The target was a homeodomain-like domain-containing protein from Bradyrhizobium.

Target sequence: MNVQRPQQVETLLDEVEAITADILARPECVDADIDGVAAWASETCHELRQTLAQGDAAAAAYIGYRLGERLGALRELGEMARRAALYKSPTDKAHERDAERRKAYWTEIDRGFSDAKAVKRAAEKLKISAKSIRRAILGH

Starting minibinder sequence: SSEDEALEALPDLLRAFIKILRALLGIKNGDTSPEAQMELYNAVQEFEEKAKDNKPAFFKFMEDLAAQ

Co-folded model of the target and the binder:
């Protein structure tokens, strides 16, 4: 029973680290608020792993509580998202188009292609120019 | 014990936080659909409830630790 709880936490921390790595691996799509949450989560995850490896459940529980320290910032991000969901503009449609292009590029990167080849392959799949793919990757 | 209560809360807090991270990743990738935006909002609400529900246990644990 106690073995399941620490192992369960370790599995969840692996998932946190994977997602934060994905968030931070996209430097061309800088978002200071999102990147800040990811960076802080990664640091907290590291501290949790250290305390769990030491068998210090008290320290691990305290560090888990620290996830709540960012609650005000998380509320702001959530409220901004709620407002965006209620109002969709022509700019939002352009962002959807750019997201599709970025997804096509990252799909090719995940398959192991170089940056140049990933751009070319994404452009071919979407039947648009390589410049259009590069613009979406670099953001605005 | 206060330690046991705090440690029992970690998996649910982490699961709620993971939902936030996945929604943020989607938004950073440019998913601006109303569904994606509401997913982030709902994930934050869930995390707030989990954090609020467990704050007394974490706070009590820190008090017990300081009294040692």
């Amino acid at each position: 029973m106690n073995v399941q709880r620490p192992q369960q936490v370790e599995t969840l921390l692996d998932e946190v680290e994977a997602i934060t790595a994905d968030i931070l691996a996209r430097p061309e799509c800088v978002d200071a608020d999102i990147d800040g949450v990811a960076a802080w989560a990664s640091e907290t995850c590291h501290e949790l792993r250290q305390t769990l490896a030491q068998g210090d459940a008290a320290a691990a529980a305290y560090i888990g509580y620290r996830l709540g320290e960012r609650l005000g910032a998380l509320r702001e991000l959530g409220e901004m998202a709620r407002r965006a969901a209620l109002y969709k503009s022509p700019t939002d449609k352009a962002h959807e188009r750019d997201a599709e292009r970025r997804k096509a590029y990252w799909t090719e990167i995940d398959r192991g292609f170089s940056d140049a080849k990933a751009v070319k392959r994404a452009a071919e799949k979407l039947k648009i120019s390589a410049k259009s793919i590069r613009r979406a990757i670099l953001g605005h | 014990s206060s330690e046991d209560e705090a440690l029992e809360a970690l998996p649910d807090l982490l699961r709620a936080f993971i939902k936030i991270l996945r929604a943020l990743l989607g938004i950073k990738n440019g998913d601006t659909s109303p569904e994606a935006q509401m997913e982030l909002y709902n994930a934050v609400q869930e995390f707030e409830e989990k954090a609020k529900d467990n704050k007394p246990a974490f706070f009590k644990f820190m008090e017990d630790l300081a009294a040692q």

All structures and binding outcomes described here were computational predictions, not experimental measurements.

Mutant 1, P11I+E48A: predicted binding improved over the starting design. In the binder's first helix, I11 kept the proline's contacts with target Q8 and V9 and also reached R5 and L12. In the second helix, A48 still touched target L71 but gave up a salt bridge to R75, which binder V44 now contacted. Replacing a helix-straining proline with a larger hydrophobic residue plausibly outweighed that loss, although the mutations were not tested separately. This mutant became the working design.

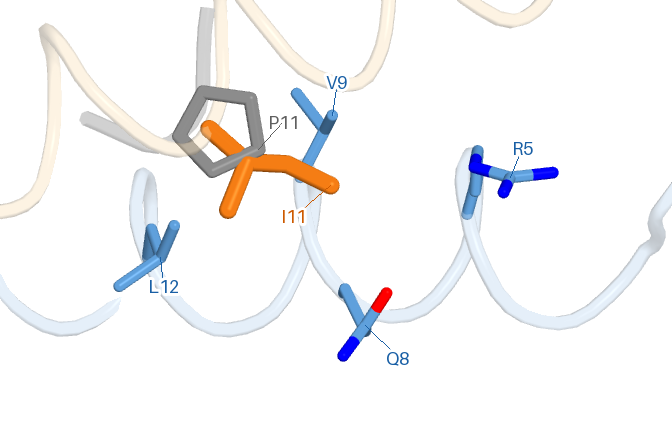
P11I beside target R5, Q8, V9 and L12, with the old side chain in gray, the new one in orange and target residues in blue. Throughout, dashed lines are the polar contacts of just the one model drawn; the text goes by what most predictions agree on, which may be fewer bonds.

For the binder carrying I27F+Y41F, predicted association was on par with the working design. F27, in the first helix, lay against target I34 as the isoleucine had, and F41, in the second, retained target G78 and R82. The tyrosine hydroxyl therefore appeared dispensable. Neither mutation was kept.

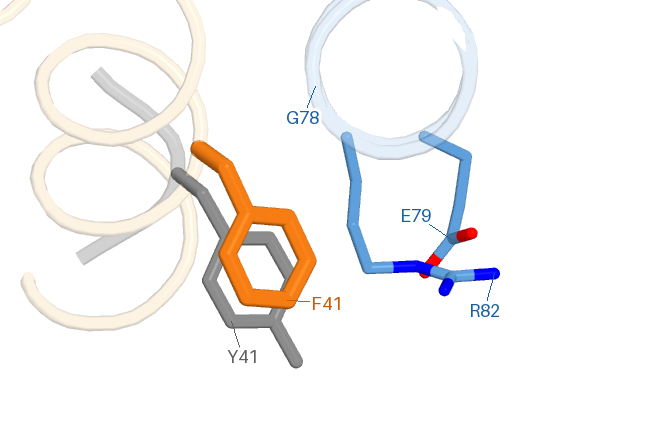
Y41F with target G78, E79 and R82.

Where I11A+Q37R was made, modelled affinity was preserved. The small A11 only grazed target Q8, V9 and L12, while R37 in the second helix kept target A81, A84 and A85 and added a salt bridge to D31. Binder K55 also paired with target E69. The new charge pairs may have offset the lost packing, and the working design was unchanged.

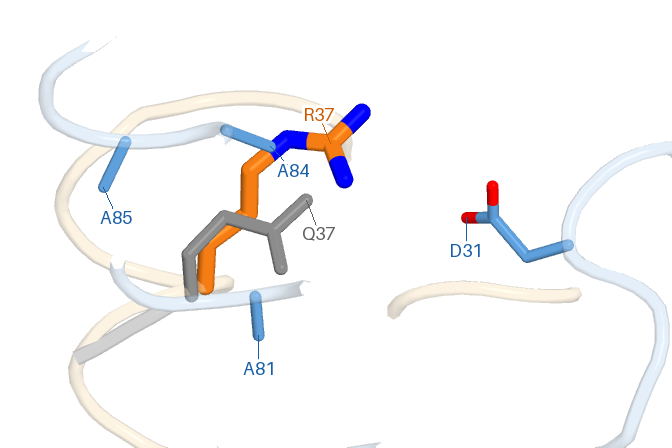
Q37R with target D31, A81, A84 and A85.

Mutant 4, I27A+Y41R: predicted binding deteriorated sharply versus the working design. A27 scarcely reached target I34, and R41 lost target G78 and made only marginal contact with R82. Binder P34 and M38 also lost their packing against the same target helix. Placing arginine beside arginine while removing hydrophobic bulk probably loosened this end of the interface. The mutant was discarded.

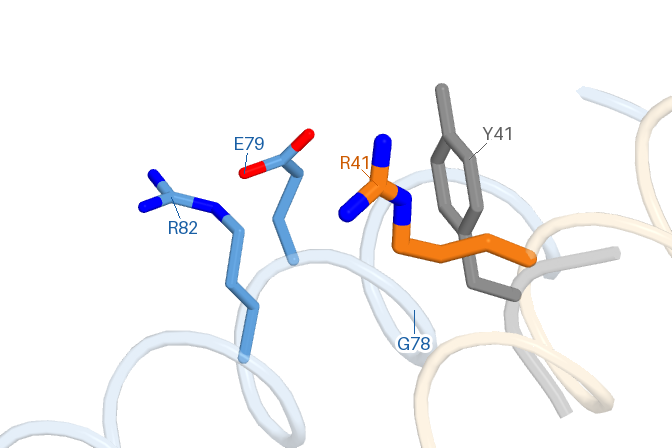
Y41R with target G78, E79 and R82.

With E8D+L24M, both in the first helix, computed association matched that of the working design. D8 conserved the negative charge and the salt bridge to target R5. The longer, flexible M24 added target I23 and L77 to the leucine's contacts with I34 and V37. This broader reach brought no clear benefit, and the pair was not adopted.

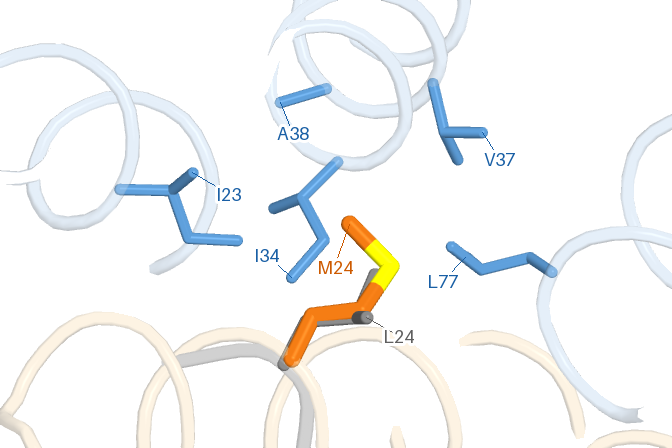
L24M among target I23, I34, V37, A38 and L77.

When D4N+L10W was introduced, predicted affinity slipped. Near the start of the first helix, the neutral N4 could not maintain the aspartate's salt bridge to target R5. W10 kept target L48 but exchanged V9 for A59 and I63, and binder K28 lost a hydrogen bond to the backbone of target R26. Either the missing charge or the bulky indole could have been responsible, and both mutations were dropped.

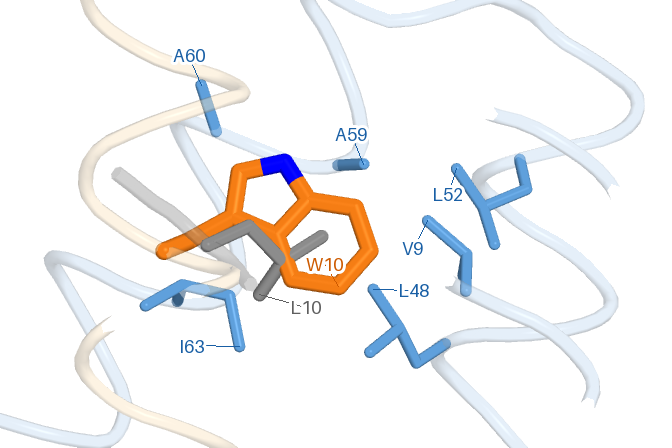
L10W with target V9, L48, L52, A59, A60 and I63.

Mutant 7, L10K+L25A: modelled binding weakened relative to the working design. K10 left target V9 and L48 for A60, I63 and G64, bringing a charge into nonpolar surroundings. Farther along the first helix, A25 kept target I23 and made a backbone hydrogen bond to R26, but no longer covered I19 or D22. Both mutations plausibly eroded hydrophobic packing, and neither was retained.

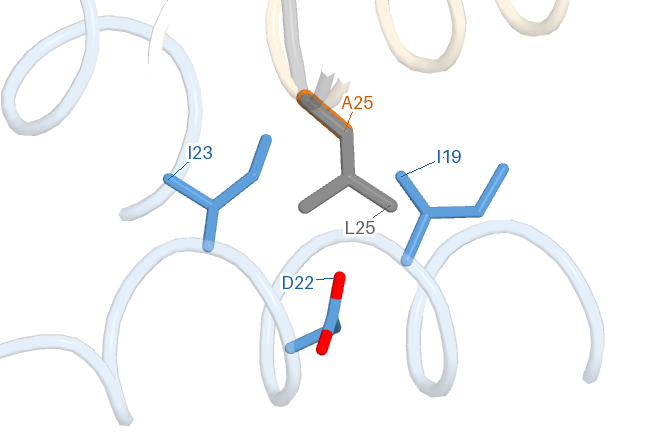
L25A with target I19, D22 and I23.

For the binder carrying L14Q+R22E, association was predicted to be disfavored relative to the working design. Q14, midway along the first helix, hydrogen-bonded to the backbone of target V9 but lost the leucine's contact with target L13. The charge reversal at binder position 22 removed a salt bridge to target E15 and most of the contact with I19. The new hydrogen bond apparently could not repay these losses, and the mutant was set aside.

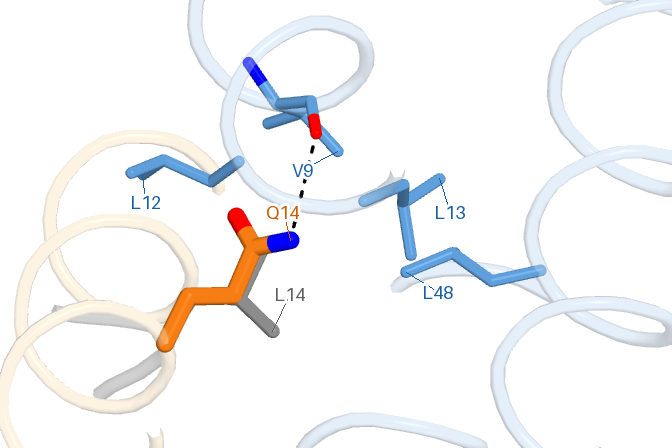
L14Q with target V9, L12, L13 and L48.

Where I11Y+L14E was made, computed affinity fell. Y11 held target R5 and V9 but not Q8 or L12, and E14 left target L12 and L13 for L48. As in the preceding mutant, a polar residue at binder position 14 seemed poorly suited to this leucine-rich surface, though each time a second mutation clouded the attribution. The working design stood.

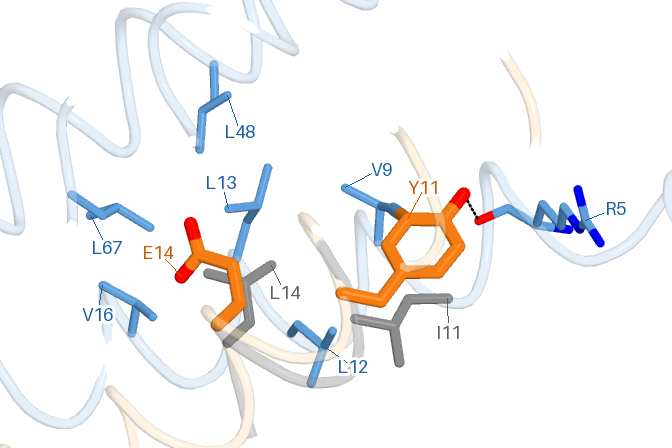
I11Y+L14E with target R5, V9, L12, L13, V16, L48 and L67.

Mutant 10, L13I+A48S: predicted binding held steady versus the working design. In the first helix, I13 settled against target L67, which the leucine had only brushed. S48 retained target L71 and formed a hydrogen bond to R75. These modest additions produced no clear gain and were not carried forward.

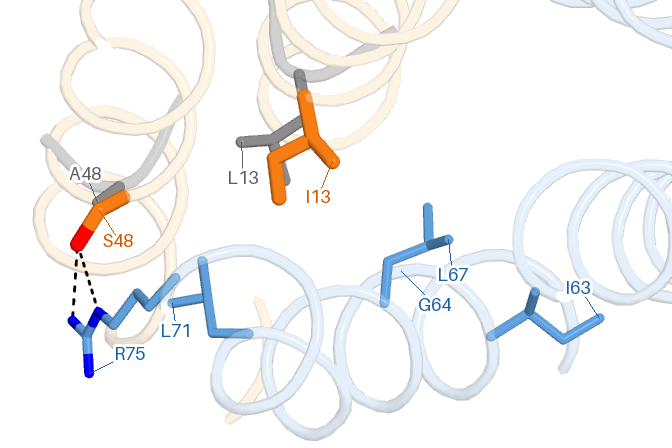
L13I+A48S with target I63, G64, L67, L71 and R75.

With I18Y+L21K, modelled association was strongly disfavored relative to the working design. In the middle of the first helix, I18 had rested on target L12, E15 and V16, and L21 on target V16, I19 and T20. The mutant could not be placed reliably on the target, so its contacts were unknown. A large ring and a charge may have been incompatible with this largely hydrophobic stretch. It was rejected.

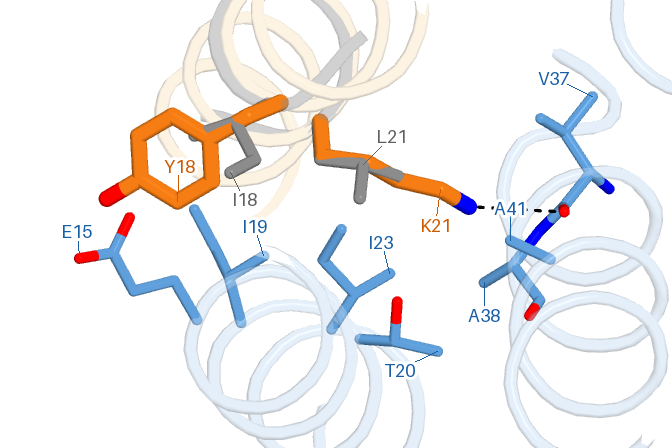
I18Y+L21K with target E15, I19, T20, I23, V37, A38 and A41.

When A6L+I11L was introduced, predicted affinity was maintained. Binder position 6, early in the first helix, had lacked a consistent partner, whereas L6 reached target A57 and A61. L11 kept target Q8, V9 and L12 but not R5. Gains and losses here and elsewhere appeared to balance, and the working design was left as it was.

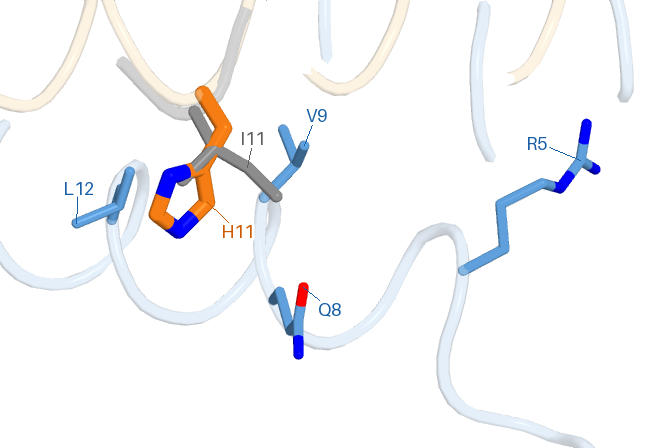
I11H with target R5, Q8, V9 and L12.

Correction of order: the mutant tested directly after I18Y+L21K, and before A6L+I11L, was I11H+S33H, for which predicted binding also held steady versus the working design. H11 contacted target Q8, V9 and L12 but not R5, and the loop residue H33 lost the serine's faint contact with target E96. Binder E8 lost its salt bridge to target R5, while binder K55 gained one to target E69. Position 11 thus seemed fairly tolerant, and neither mutation was kept.

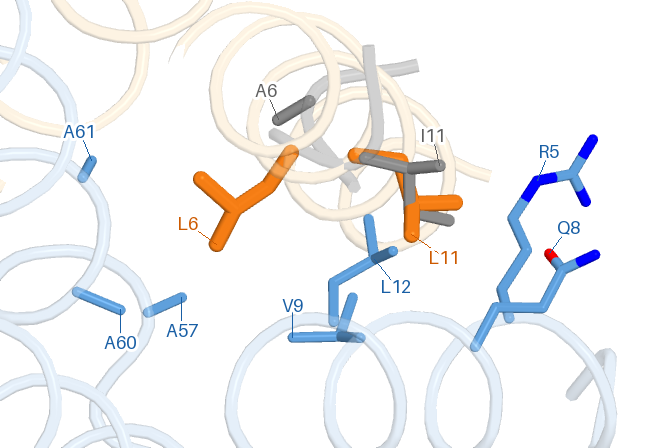
A6L+I11L with target R5, Q8, V9, L12, A57, A60 and A61.

For the binder carrying L7F+D53E, predicted association was favored over the working design. In the first helix, L7 had touched target R5 and P6, whereas F7 kept R5 and extended to V9, L52 and A57. Position 53, in the second helix, made no lasting contact with either side chain, although nearby binder A51 gained target G68 and binder K55 paired with target E69. The phenyl ring bridging target helices was the likelier cause, but it was not tested alone. Both mutations entered the working design.

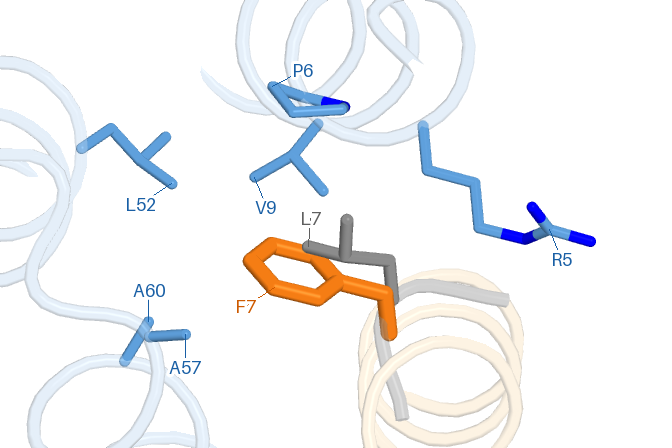
L7F with target R5, P6, V9, L52, A57 and A60.

Where A48E+P56K was made, modelled affinity climbed. Restoring E48 recovered the salt bridge to target R75 while keeping L71. K56, like the proline, had no stable target contact, but may have made the second helix more regular. Nearby, binder N54 gained a hydrogen bond to the backbone of target G64, although binder K55 lost its pairing with target E69. The contributions could not be separated, and both mutations were carried forward.

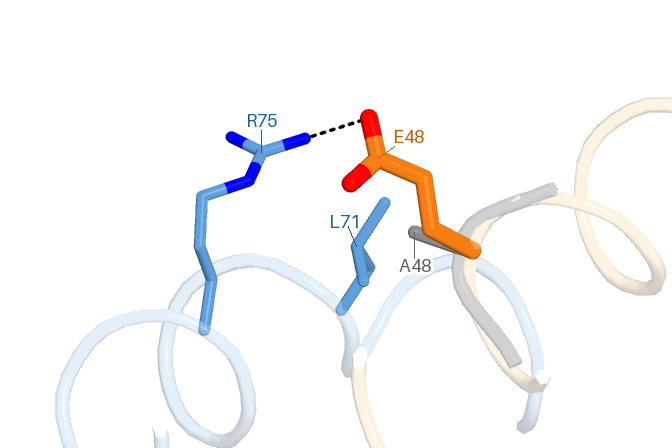
A48E with target L71 and R75.

Mutant 16, A6E+R22N: computed binding deteriorated versus the working design. E6 touched target A57, while binder F7 shifted from that residue toward target G55 and D56. N22 lost the salt bridge to target E15 and most of the packing against I19. This second setback on replacing R22 suggested that its charge and length mattered, though again it was not changed alone. The mutant was dropped.

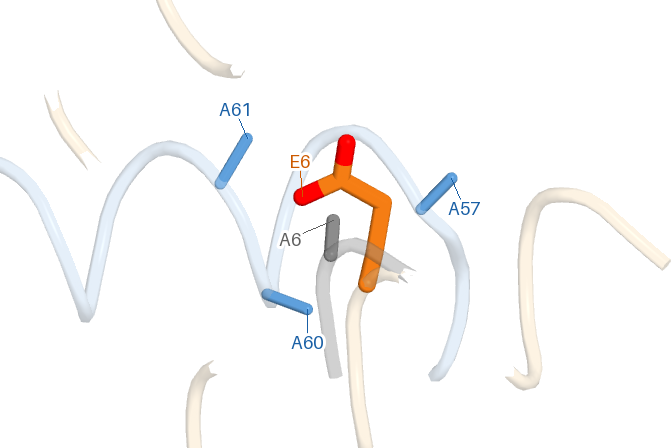
A6E with target A57, A60 and A61.

For the binder carrying F58I+F61S, predicted association was disfavored relative to the working design. Late in the second helix, I58 preserved the contacts with target A61, Y62 and Y65. In contrast, S61 only skimmed target A58, where the phenylalanine had covered target A57, A58 and A61. Loss of aromatic cover over this alanine-rich patch was the probable cost, and both phenylalanines were retained.

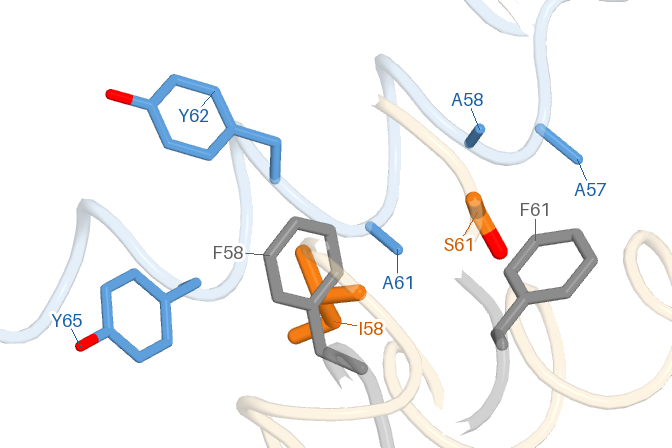
F58I+F61S with target A57, A58, A61, Y62 and Y65.

When A6E+F7W was introduced, expected affinity declined. E6 lay against target A61, and W7 gained target P6 and D56 but lost A57. Binder L10, I11 and L14 lost contact with target L48, V9 and L13, respectively, suggesting that the larger ring displaced its neighbors. However, A6E had also appeared in an earlier unfavorable mutant and could have contributed. Neither mutation was adopted.

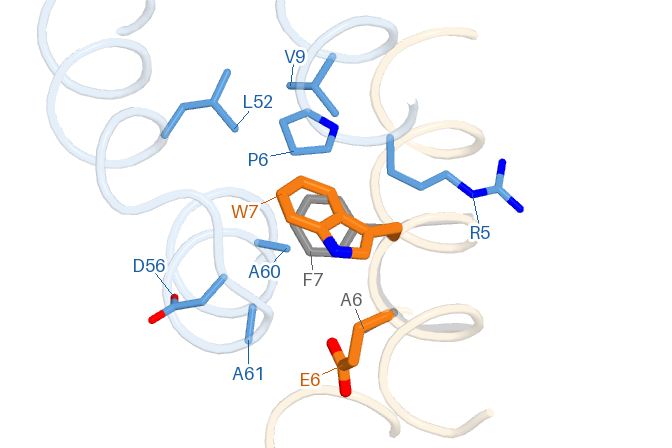
A6E+F7W with target R5, P6, V9, L52, D56, A60 and A61.

The best design overall was the one produced by A48E+P56K, which differed from the start by L7F+P11I+D53E+P56K. Its predicted binding was far better than that of the starting design, and its interface was modelled with confidence.

Final sequence: SSEDEAFEALIDLLRAFIKILRALLGIKNGDTSPEAQMELYNAVQEFEEKAKENKKAFFKFMEDLAAQ

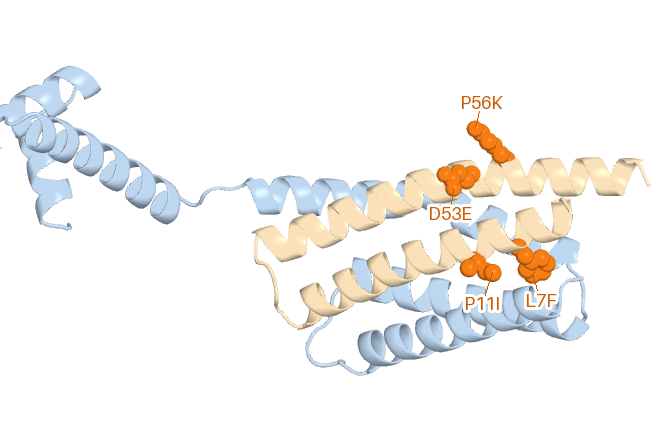
The final complex, with the target in pale blue, the binder in pale orange and side chains that differ from the start as orange spheres.

Overall, the predictions favored a hydrophobic face spanning both binder helices, although the paired mutations left individual roles inferred. The first helix contributed F7, L10, I11, L14, F17, I18, L21, L24 and L25. Phenylalanine suited position 7, position 11 tolerated alanine, histidine or leucine in place of isoleucine, and position 24 accepted methionine. On the second helix, the favored designs had tyrosine or phenylalanine at 41 and phenylalanine at 58 and 61. Salt bridges flanked this face, linking binder D4, R22, K28 and E48 to target R5, E15, D35 and R75, respectively, though K28, like F17, was never varied. The predictions favored mutants that removed the helical prolines at 11 and 56. They disfavored those with polar or charged residues at 10, 14 or 21, tryptophan at 7 or 10, tyrosine at 18, glutamate at 6, arginine at 41, small residues at 25, 27 or 61, or loss of the charge at 4 or the arginine at 22.